# Changing a nanobody against a Kocuria carniphila response regulator

Our target was a response regulator transcription factor from Kocuria carniphila, possibly just one domain of it.

Target sequence: MHAQTHDLTIIGNVFQRLQAVRRSAGVPELTPREFDVLERLRQGLMNREIAEIFHITENTVEYHMKNLLQKLGARNRLEVIERASSLGI

Starting nanobody, numbered sequentially along its chain: EVQLVESGGGLVQAGGSLRLSCVASGINISGYAMAWYRQPPGNERDWVATIEGDVLNYADSVKGRFTVSRDNAKNTLYLQMNSLEPEDTATYYCWDDFESIWGQGTLVTVSS

Predicted structure:
């Protein structure tokens, strides 16, 4: 469980500051959920498994995945991981 | 700008009921994955319930006591909480999974 998504007071402020740093460095702005999806992809989880962990449907996971692919300029899950690694995220 | 505003929290005796509301603006909640989470004092935020379309999911600890629903015309998410227990004491948060946005929270205190 990612600390950023579960403490609105402190973690929310940290997330906003990180996004500002990423914006100034030209790194794509990912939502907290898109970061959560990326973390689960790195763990080798499939969309069904991610949906179970997040308590949402596979359709919603696919929505986040689509945005992640677009933001990272990736064609598939492996490229998402590779591109995120090269960007330091 | 997307905003979520929770209300309806308060002090209630064990065995009682409360209905929480979450009014959304800047998005249309119809068809979106919306959720309730809660953070008990001094603890981590826990998932409570999710609604996406007609699919409803509940944490085991609240099944049969809590009901999530929505009124699309009012763009409002609800949590009906029945048979409240002191362990239900927490700040309750509305969550929009699509925009990854939290509301400010509404405090529920259940006294024994």
């Amino acid at each position: 469980m990612h600390a950023q998504t579960h403490d609105l007071t402190i973690i929310g402020n940290v997330f906003q500051r990180l996004q500002a740093v990423r914006r100034s460095a030209g790194v794509p702005e990912l939502t907290p959920r898109e970061f959560d999806v990326l973390e689960r992809l790195r763990q080798g989880l499939m969309n069904r498994e991610i949906a179970e962990i997040f308590h949402i449907t596979e359709n919603t996971v696919e929505y986040h995945m689509k945005n992640l692919l677009q933001k990272l300029g990736a064609r598939n899950r492996l490229e998402v991981i590779e591109r995120a690694s090269s960007l330091g995220i | 700008e997307v905003q979520l505003v929770e209300s309806g929290g308060g002090l209630v005796q064990a065995g009682g009921s409360l209905r929480l509301s979450c009014v959304a603006s800047g998005i249309n909640i119809s068809g979106y994955a919306m959720a309730w989470y809660r953070q008990p004092p001094g603890n981590e935020r826990d998932w409570v319930a999710t609604i996406e379309g007609d699919v409803l999911n509940y944490a085991d600890s609240v099944k049969g006591r809590f009901t999530v629903s929505r009124d699309n015309a009012k763009n409002t998410l609800y949590l009906q909480m029945n048979s409240l227990e002191p362990e239900d004491t927490a700040t309750y948060y509305c969550w929009d999974d699509f925009e990854s946005i939290w509301g400010q929270g509404t405090l529920v205190t259940v006294s024994s």

All structures and outcomes here were predicted rather than measured, and real binding may differ.

## Trial 1: Ser100→Asn

Each trial began from the best design so far, the template, which at first was the starting nanobody. Versus that template, the Ser100→Asn variant was predicted to be the weaker binder. Neither could be placed reliably on the target, so we had no contacts to explain this CDR3 result.

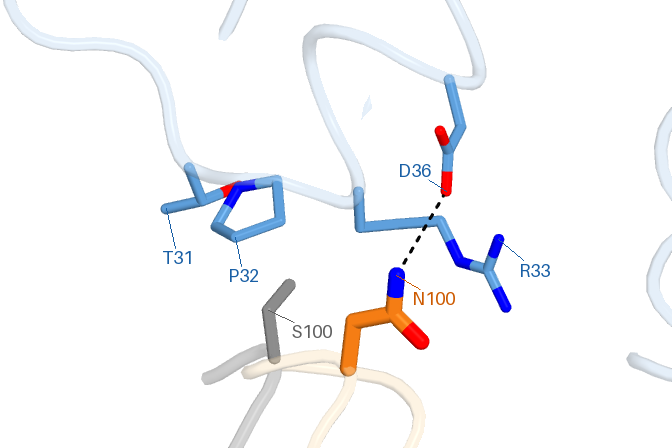
Ser100→Asn, with the old side chain gray, the new one orange, and target Thr31, Pro32, Arg33 and Asp36 blue. Throughout, dashed lines are the polar contacts of just the one model drawn; only those that persist from model to model count as bonds in the text.

## Trial 2: Asp97→Asn

Introduced into the template, Asp97→Asn produced a loss in predicted binding. It removed a negative charge from CDR3 while keeping nearly the same shape. Perhaps that charge mattered, but both binding modes were uncertain.

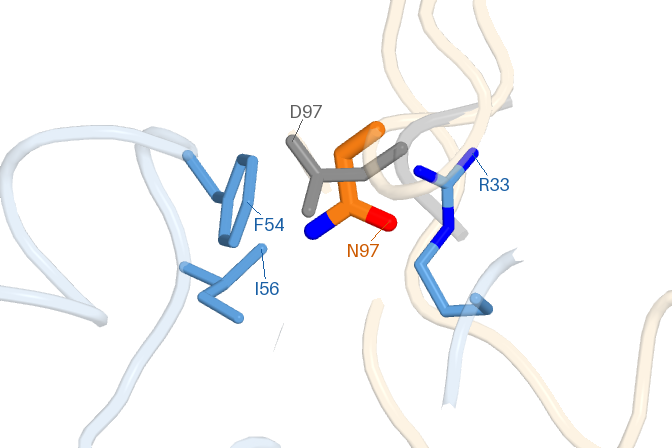
Asp97→Asn, with the old binder laid onto the new pose, near target Arg33, Phe54 and Ile56.

## Trial 3: Asn57→Arg

With Asn57→Arg, computed binding improved greatly over the template. For the first time we had a well-defined complex, in which the new CDR2 arginine lay against target loop residues His55 and Ile56. Its longer side chain may have reached a surface that asparagine could not. This variant became the template.

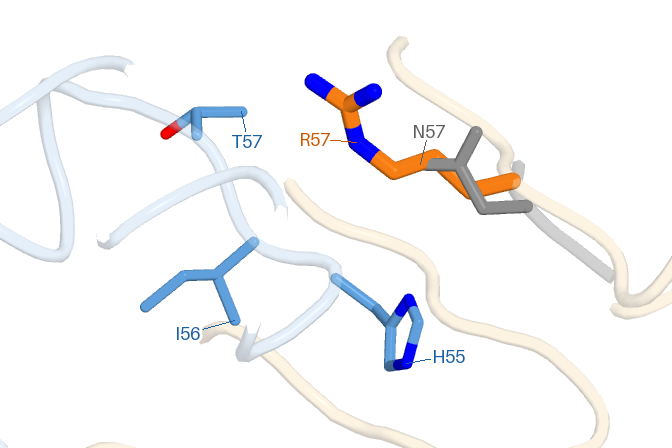
Asn57→Arg beside target His55, Ile56 and Thr57.

## Trial 4: Ser100→Asp

Versus the new template, the Ser100→Asp variant was predicted to bind far more weakly. The serine had rested on target Pro32 and hydrogen-bonded to the backbone of target Arg33. With aspartate, the nanobody no longer had a clear placement. Recall that asparagine had also fared poorly here, which suggested a spot suited to a small hydroxyl side chain.

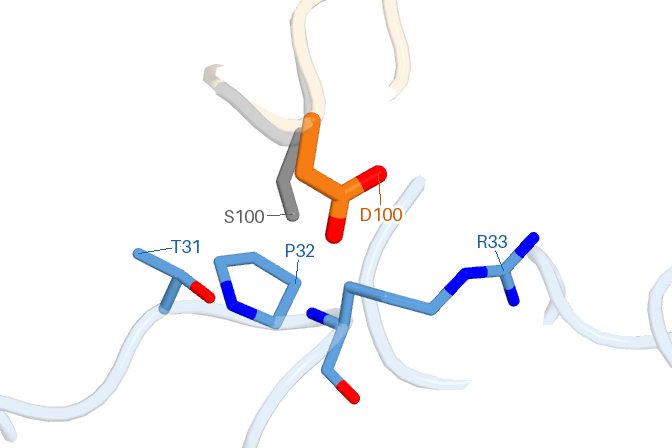
Ser100→Asp, laid onto the earlier design's pose, near target Thr31, Pro32 and Arg33.

## Trial 5: Tyr32→Asn/Glu52→Asp/Asp54→Ser

Introduced together, Tyr32→Asn/Glu52→Asp/Asp54→Ser produced a large gain in modelled binding, and all three entered the template. Binder positions 32 in CDR1 and 54 in CDR2 had no lasting contact with the target, before or after. Asp52 in CDR2 did what the glutamate had done: it leaned on target Thr57 and hydrogen-bonded to that residue's backbone and side chain, and to target Thr60. Meanwhile, binder Arg57 lost its contact with target His55.

A shorter acid might hold the same bonds with less flexibility to give up, but we could not credit any single change.

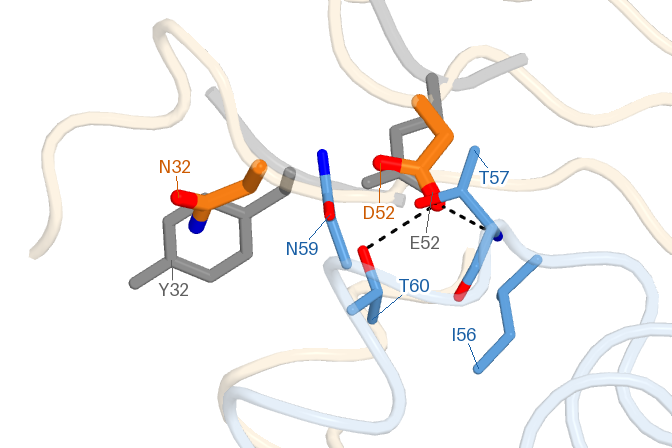
Glu52→Asp and Tyr32→Asn, with target Ile56, Thr57, Asn59 and Thr60.

## Trial 6: Asn28→Asp

With Asn28→Asp, predicted binding held steady versus the template. Neither residue at this CDR1 position engaged the target consistently, so the added charge presumably had little to act on. The template kept Asn28.

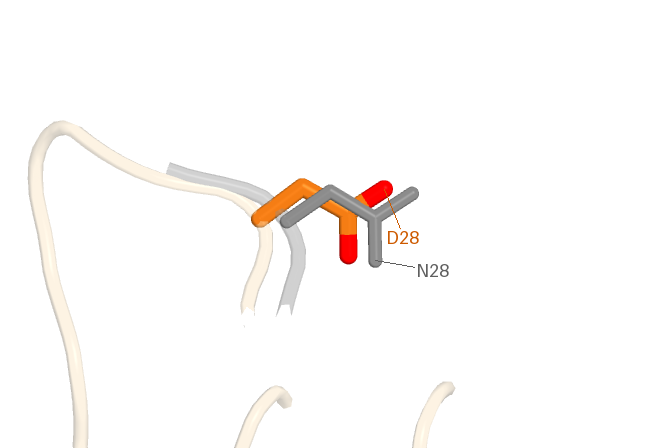
Asn28→Asp, with no target residue close enough to draw.

## Trial 7: Val55→Thr

Versus the template, the Val55→Thr variant was expected to bind about equally well. These similarly shaped side chains both sat against target Thr57 from CDR2, and the hydroxyl added no hydrogen bond to the target. Binder Arg45 picked up a contact with target Leu8, to no evident benefit, and valine stayed.

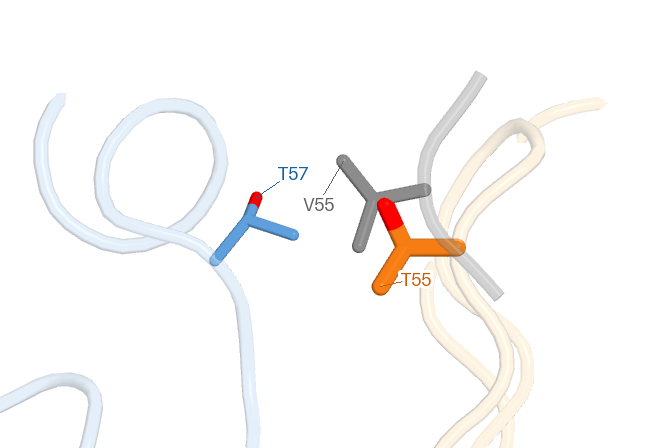
Val55→Thr beside target Thr57.

## Trial 8: Phe98→Val

Introduced into the template, Phe98→Val produced no net change in computed binding and was not kept. The CDR3 phenylalanine had touched both Thr60 and Tyr63 on a target helix, whereas valine reached only Tyr63. Apparently the ring's contact with Thr60 was worth little.

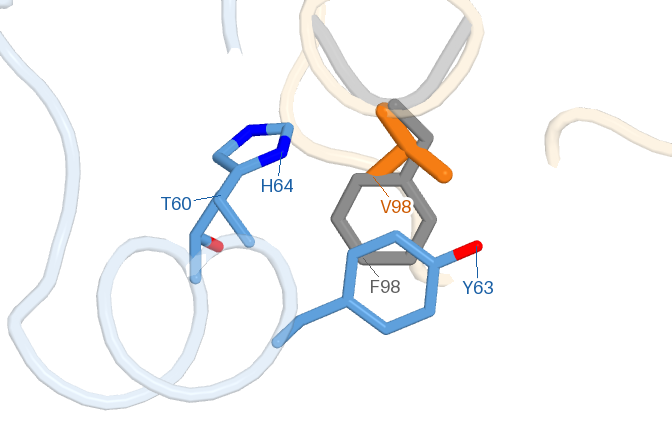
Phe98→Val near target Thr60, Tyr63 and His64.

## Trial 9: Phe98→Leu

With Phe98→Leu, modelled binding stayed level with the template. Like valine, leucine kept the contact with target Tyr63 and gave up Thr60. Phenylalanine remained, although a nonpolar partner for that tyrosine seemed enough, aromatic or not.

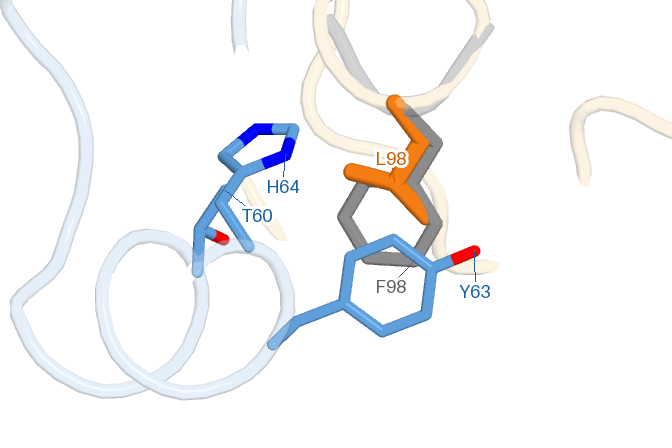
Phe98→Leu near target Thr60, Tyr63 and His64.

## Trial 10: Ala33→Asn

Versus the template, the Ala33→Asn variant was predicted to be a much weaker binder. In CDR1, the alanine had nestled against target Thr60. Asparagine touched target Ile56 as well, but binder Asp97 lost its own contact with that isoleucine. So a new contact need not be a gain: this larger, polar residue may have crowded a useful neighbour. Alanine stayed.

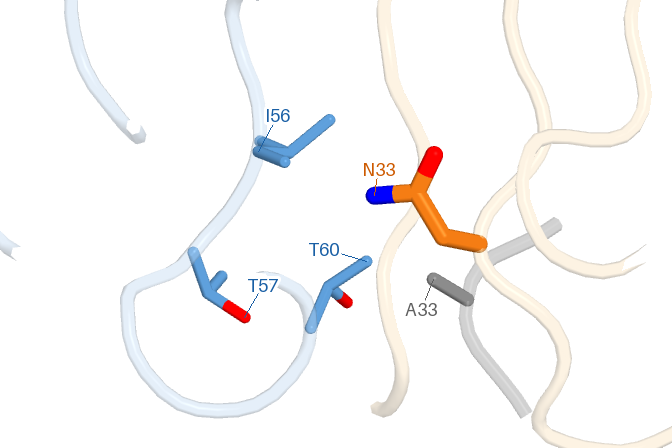
Ala33→Asn with target Ile56, Thr57 and Thr60.

## Trial 11: Glu99→Asn

Introduced into the template, Glu99→Asn produced a gain in predicted binding and was carried forward. Neither side chain at this CDR3 position made a persistent contact with the target, so the contacts did not explain it. An effect on the loop's shape or overall charge was one possibility.

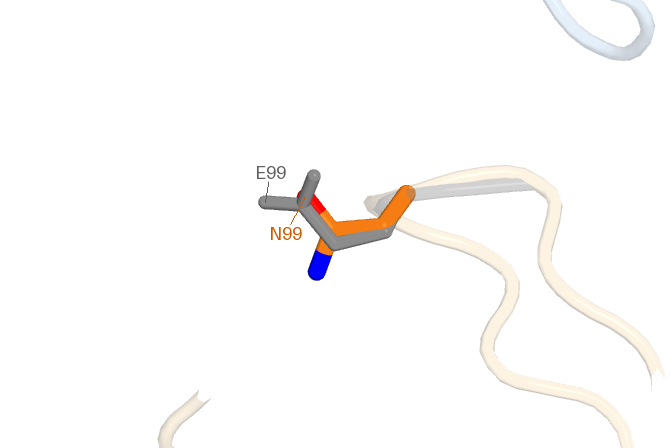
Glu99→Asn, with no target residue near enough to show.

## Trial 12: Asp52→Trp

With Asp52→Trp, computed binding deteriorated sharply versus the updated template. The compact aspartate had hydrogen-bonded to target Thr57 and Thr60, while the variant had no dependable binding mode. A bulky indole cannot accept hydrogen bonds as a carboxylate does, and it probably fitted poorly beside those threonines.

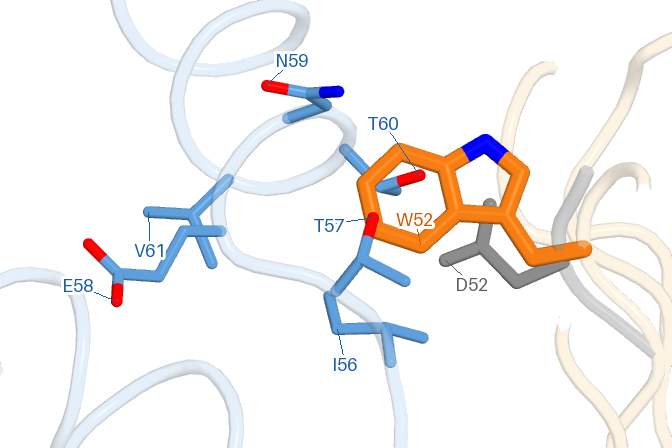
Asp52→Trp, laid onto the earlier design's pose, with target Ile56, Thr57, Glu58, Asn59, Thr60 and Val61.

## Trial 13: Phe98→Val

Versus the template, which now carried Asn99, the Phe98→Val variant was predicted to be about as good a binder. The nanobody shifted on the target, and valine again met target Tyr63 without reaching Thr60. The position still looked tolerant, and the template was unchanged.

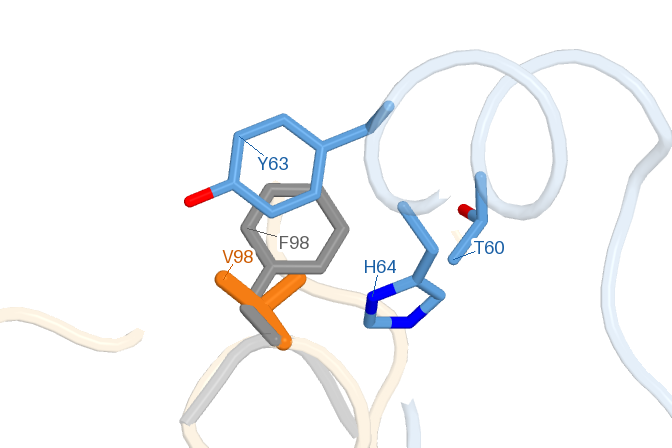
Phe98→Val with target Thr60, Tyr63 and His64.

## Trial 14: Ser100→Asp

Introduced into this later template, Ser100→Asp produced a large loss in modelled binding. This time we could inspect the contacts. Aspartate still touched target Pro32 but lacked the serine's hydrogen bond to the backbone of target Arg33, and binder Asp97 no longer packed against target Arg33 and Ile56.

Binder Arg57 regained target His55 and hydrogen-bonded to the backbone of target Ile56, which evidently did not compensate. Replacing the small serine seemed to unsettle the neighbouring part of CDR3 too.

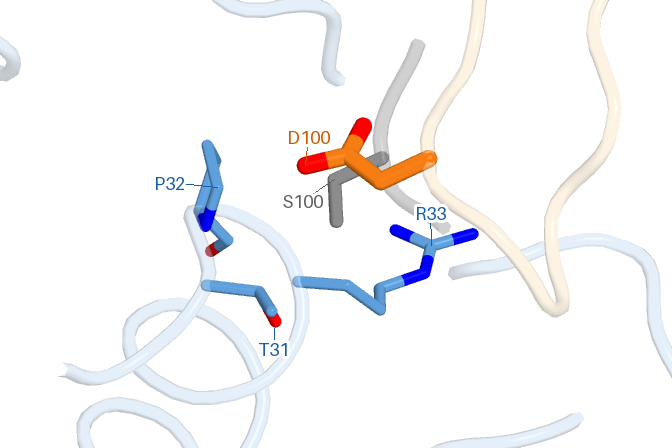
Ser100→Asp beside target Thr31, Pro32 and Arg33.

## Trial 15: Val55→Asp

With Val55→Asp, expected binding held steady versus the template. Aspartate lay against target Thr57 as valine had, and binder Arg57 gained a hydrogen bond to the backbone of target Ile56. Nonpolar, polar and charged residues had now fared alike here, perhaps because the position was partly exposed to water. Valine was retained.

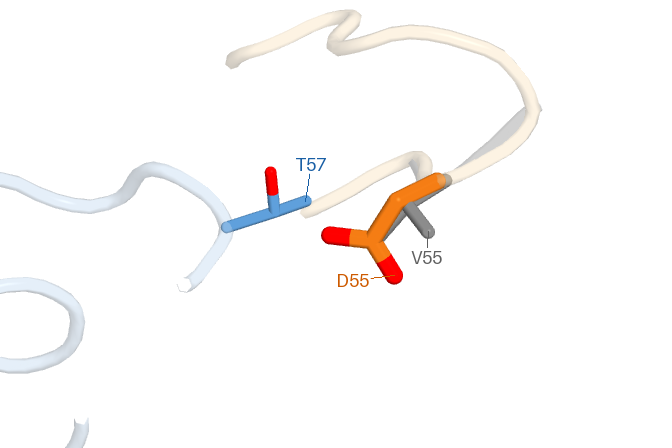
Val55→Asp beside target Thr57.

## Trial 16: Asp97→Gly

Versus the template, the Asp97→Gly variant was predicted to be by far the weaker binder. Consider what the aspartate had been doing. It formed a salt bridge with target Arg33, pressed against that residue and target Ile56, and hydrogen-bonded to target His64 through both backbone and side chain.

With glycine, no reliable complex emerged. Added flexibility may have contributed, but the earlier setback with asparagine also pointed to the missing charge.

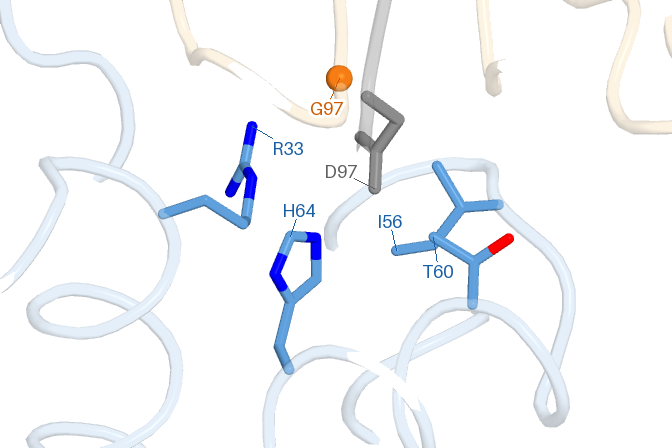
Asp97→Gly with target Arg33, Ile56, Thr60 and His64.

## The resulting design and what the target wanted

The best design came from trial 11 and carried Tyr32→Asn/Glu52→Asp/Asp54→Ser/Asn57→Arg/Glu99→Asn. It was predicted to bind far better than the starting nanobody, through a confidently modelled interface.

Final sequence: EVQLVESGGGLVQAGGSLRLSCVASGINISGNAMAWYRQPPGNERDWVATIDGSVLRYADSVKGRFTVSRDNAKNTLYLQMNSLEPEDTATYYCWDDFNSIWGQGTLVTVSS

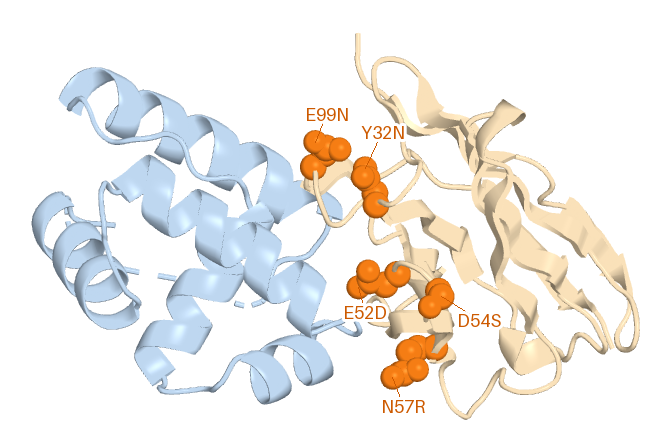
The whole final complex, with the target pale blue, the binder pale orange, and side chains that differ from the start as orange spheres.

So what did the predictions favor? In CDR3, they favored an aspartate at 97 facing target Arg33 and His64, and a small serine at 100 for the backbone of Arg33. In CDR2, they favored a compact hydrogen-bond acceptor at 52 for target Thr57 and Thr60. In CDR1, they preferred a small alanine at 33 against target Thr60.

Binder Thr50 hydrogen-bonded to the backbone of target His55, while framework Trp47 and Trp102 lay against target His55 and Leu8, respectively, but none of these was varied. Binder Arg57 and Asn99 each improved predicted binding on arrival, although neither held a steady contact in the final complex. There was latitude at binder position 55, and among the nonpolar residues tried at 98.

The changes to avoid in the binder, according to the predictions, were removing the acid at 97, putting a bulky aromatic at 52, and placing larger polar side chains at 33 or 100.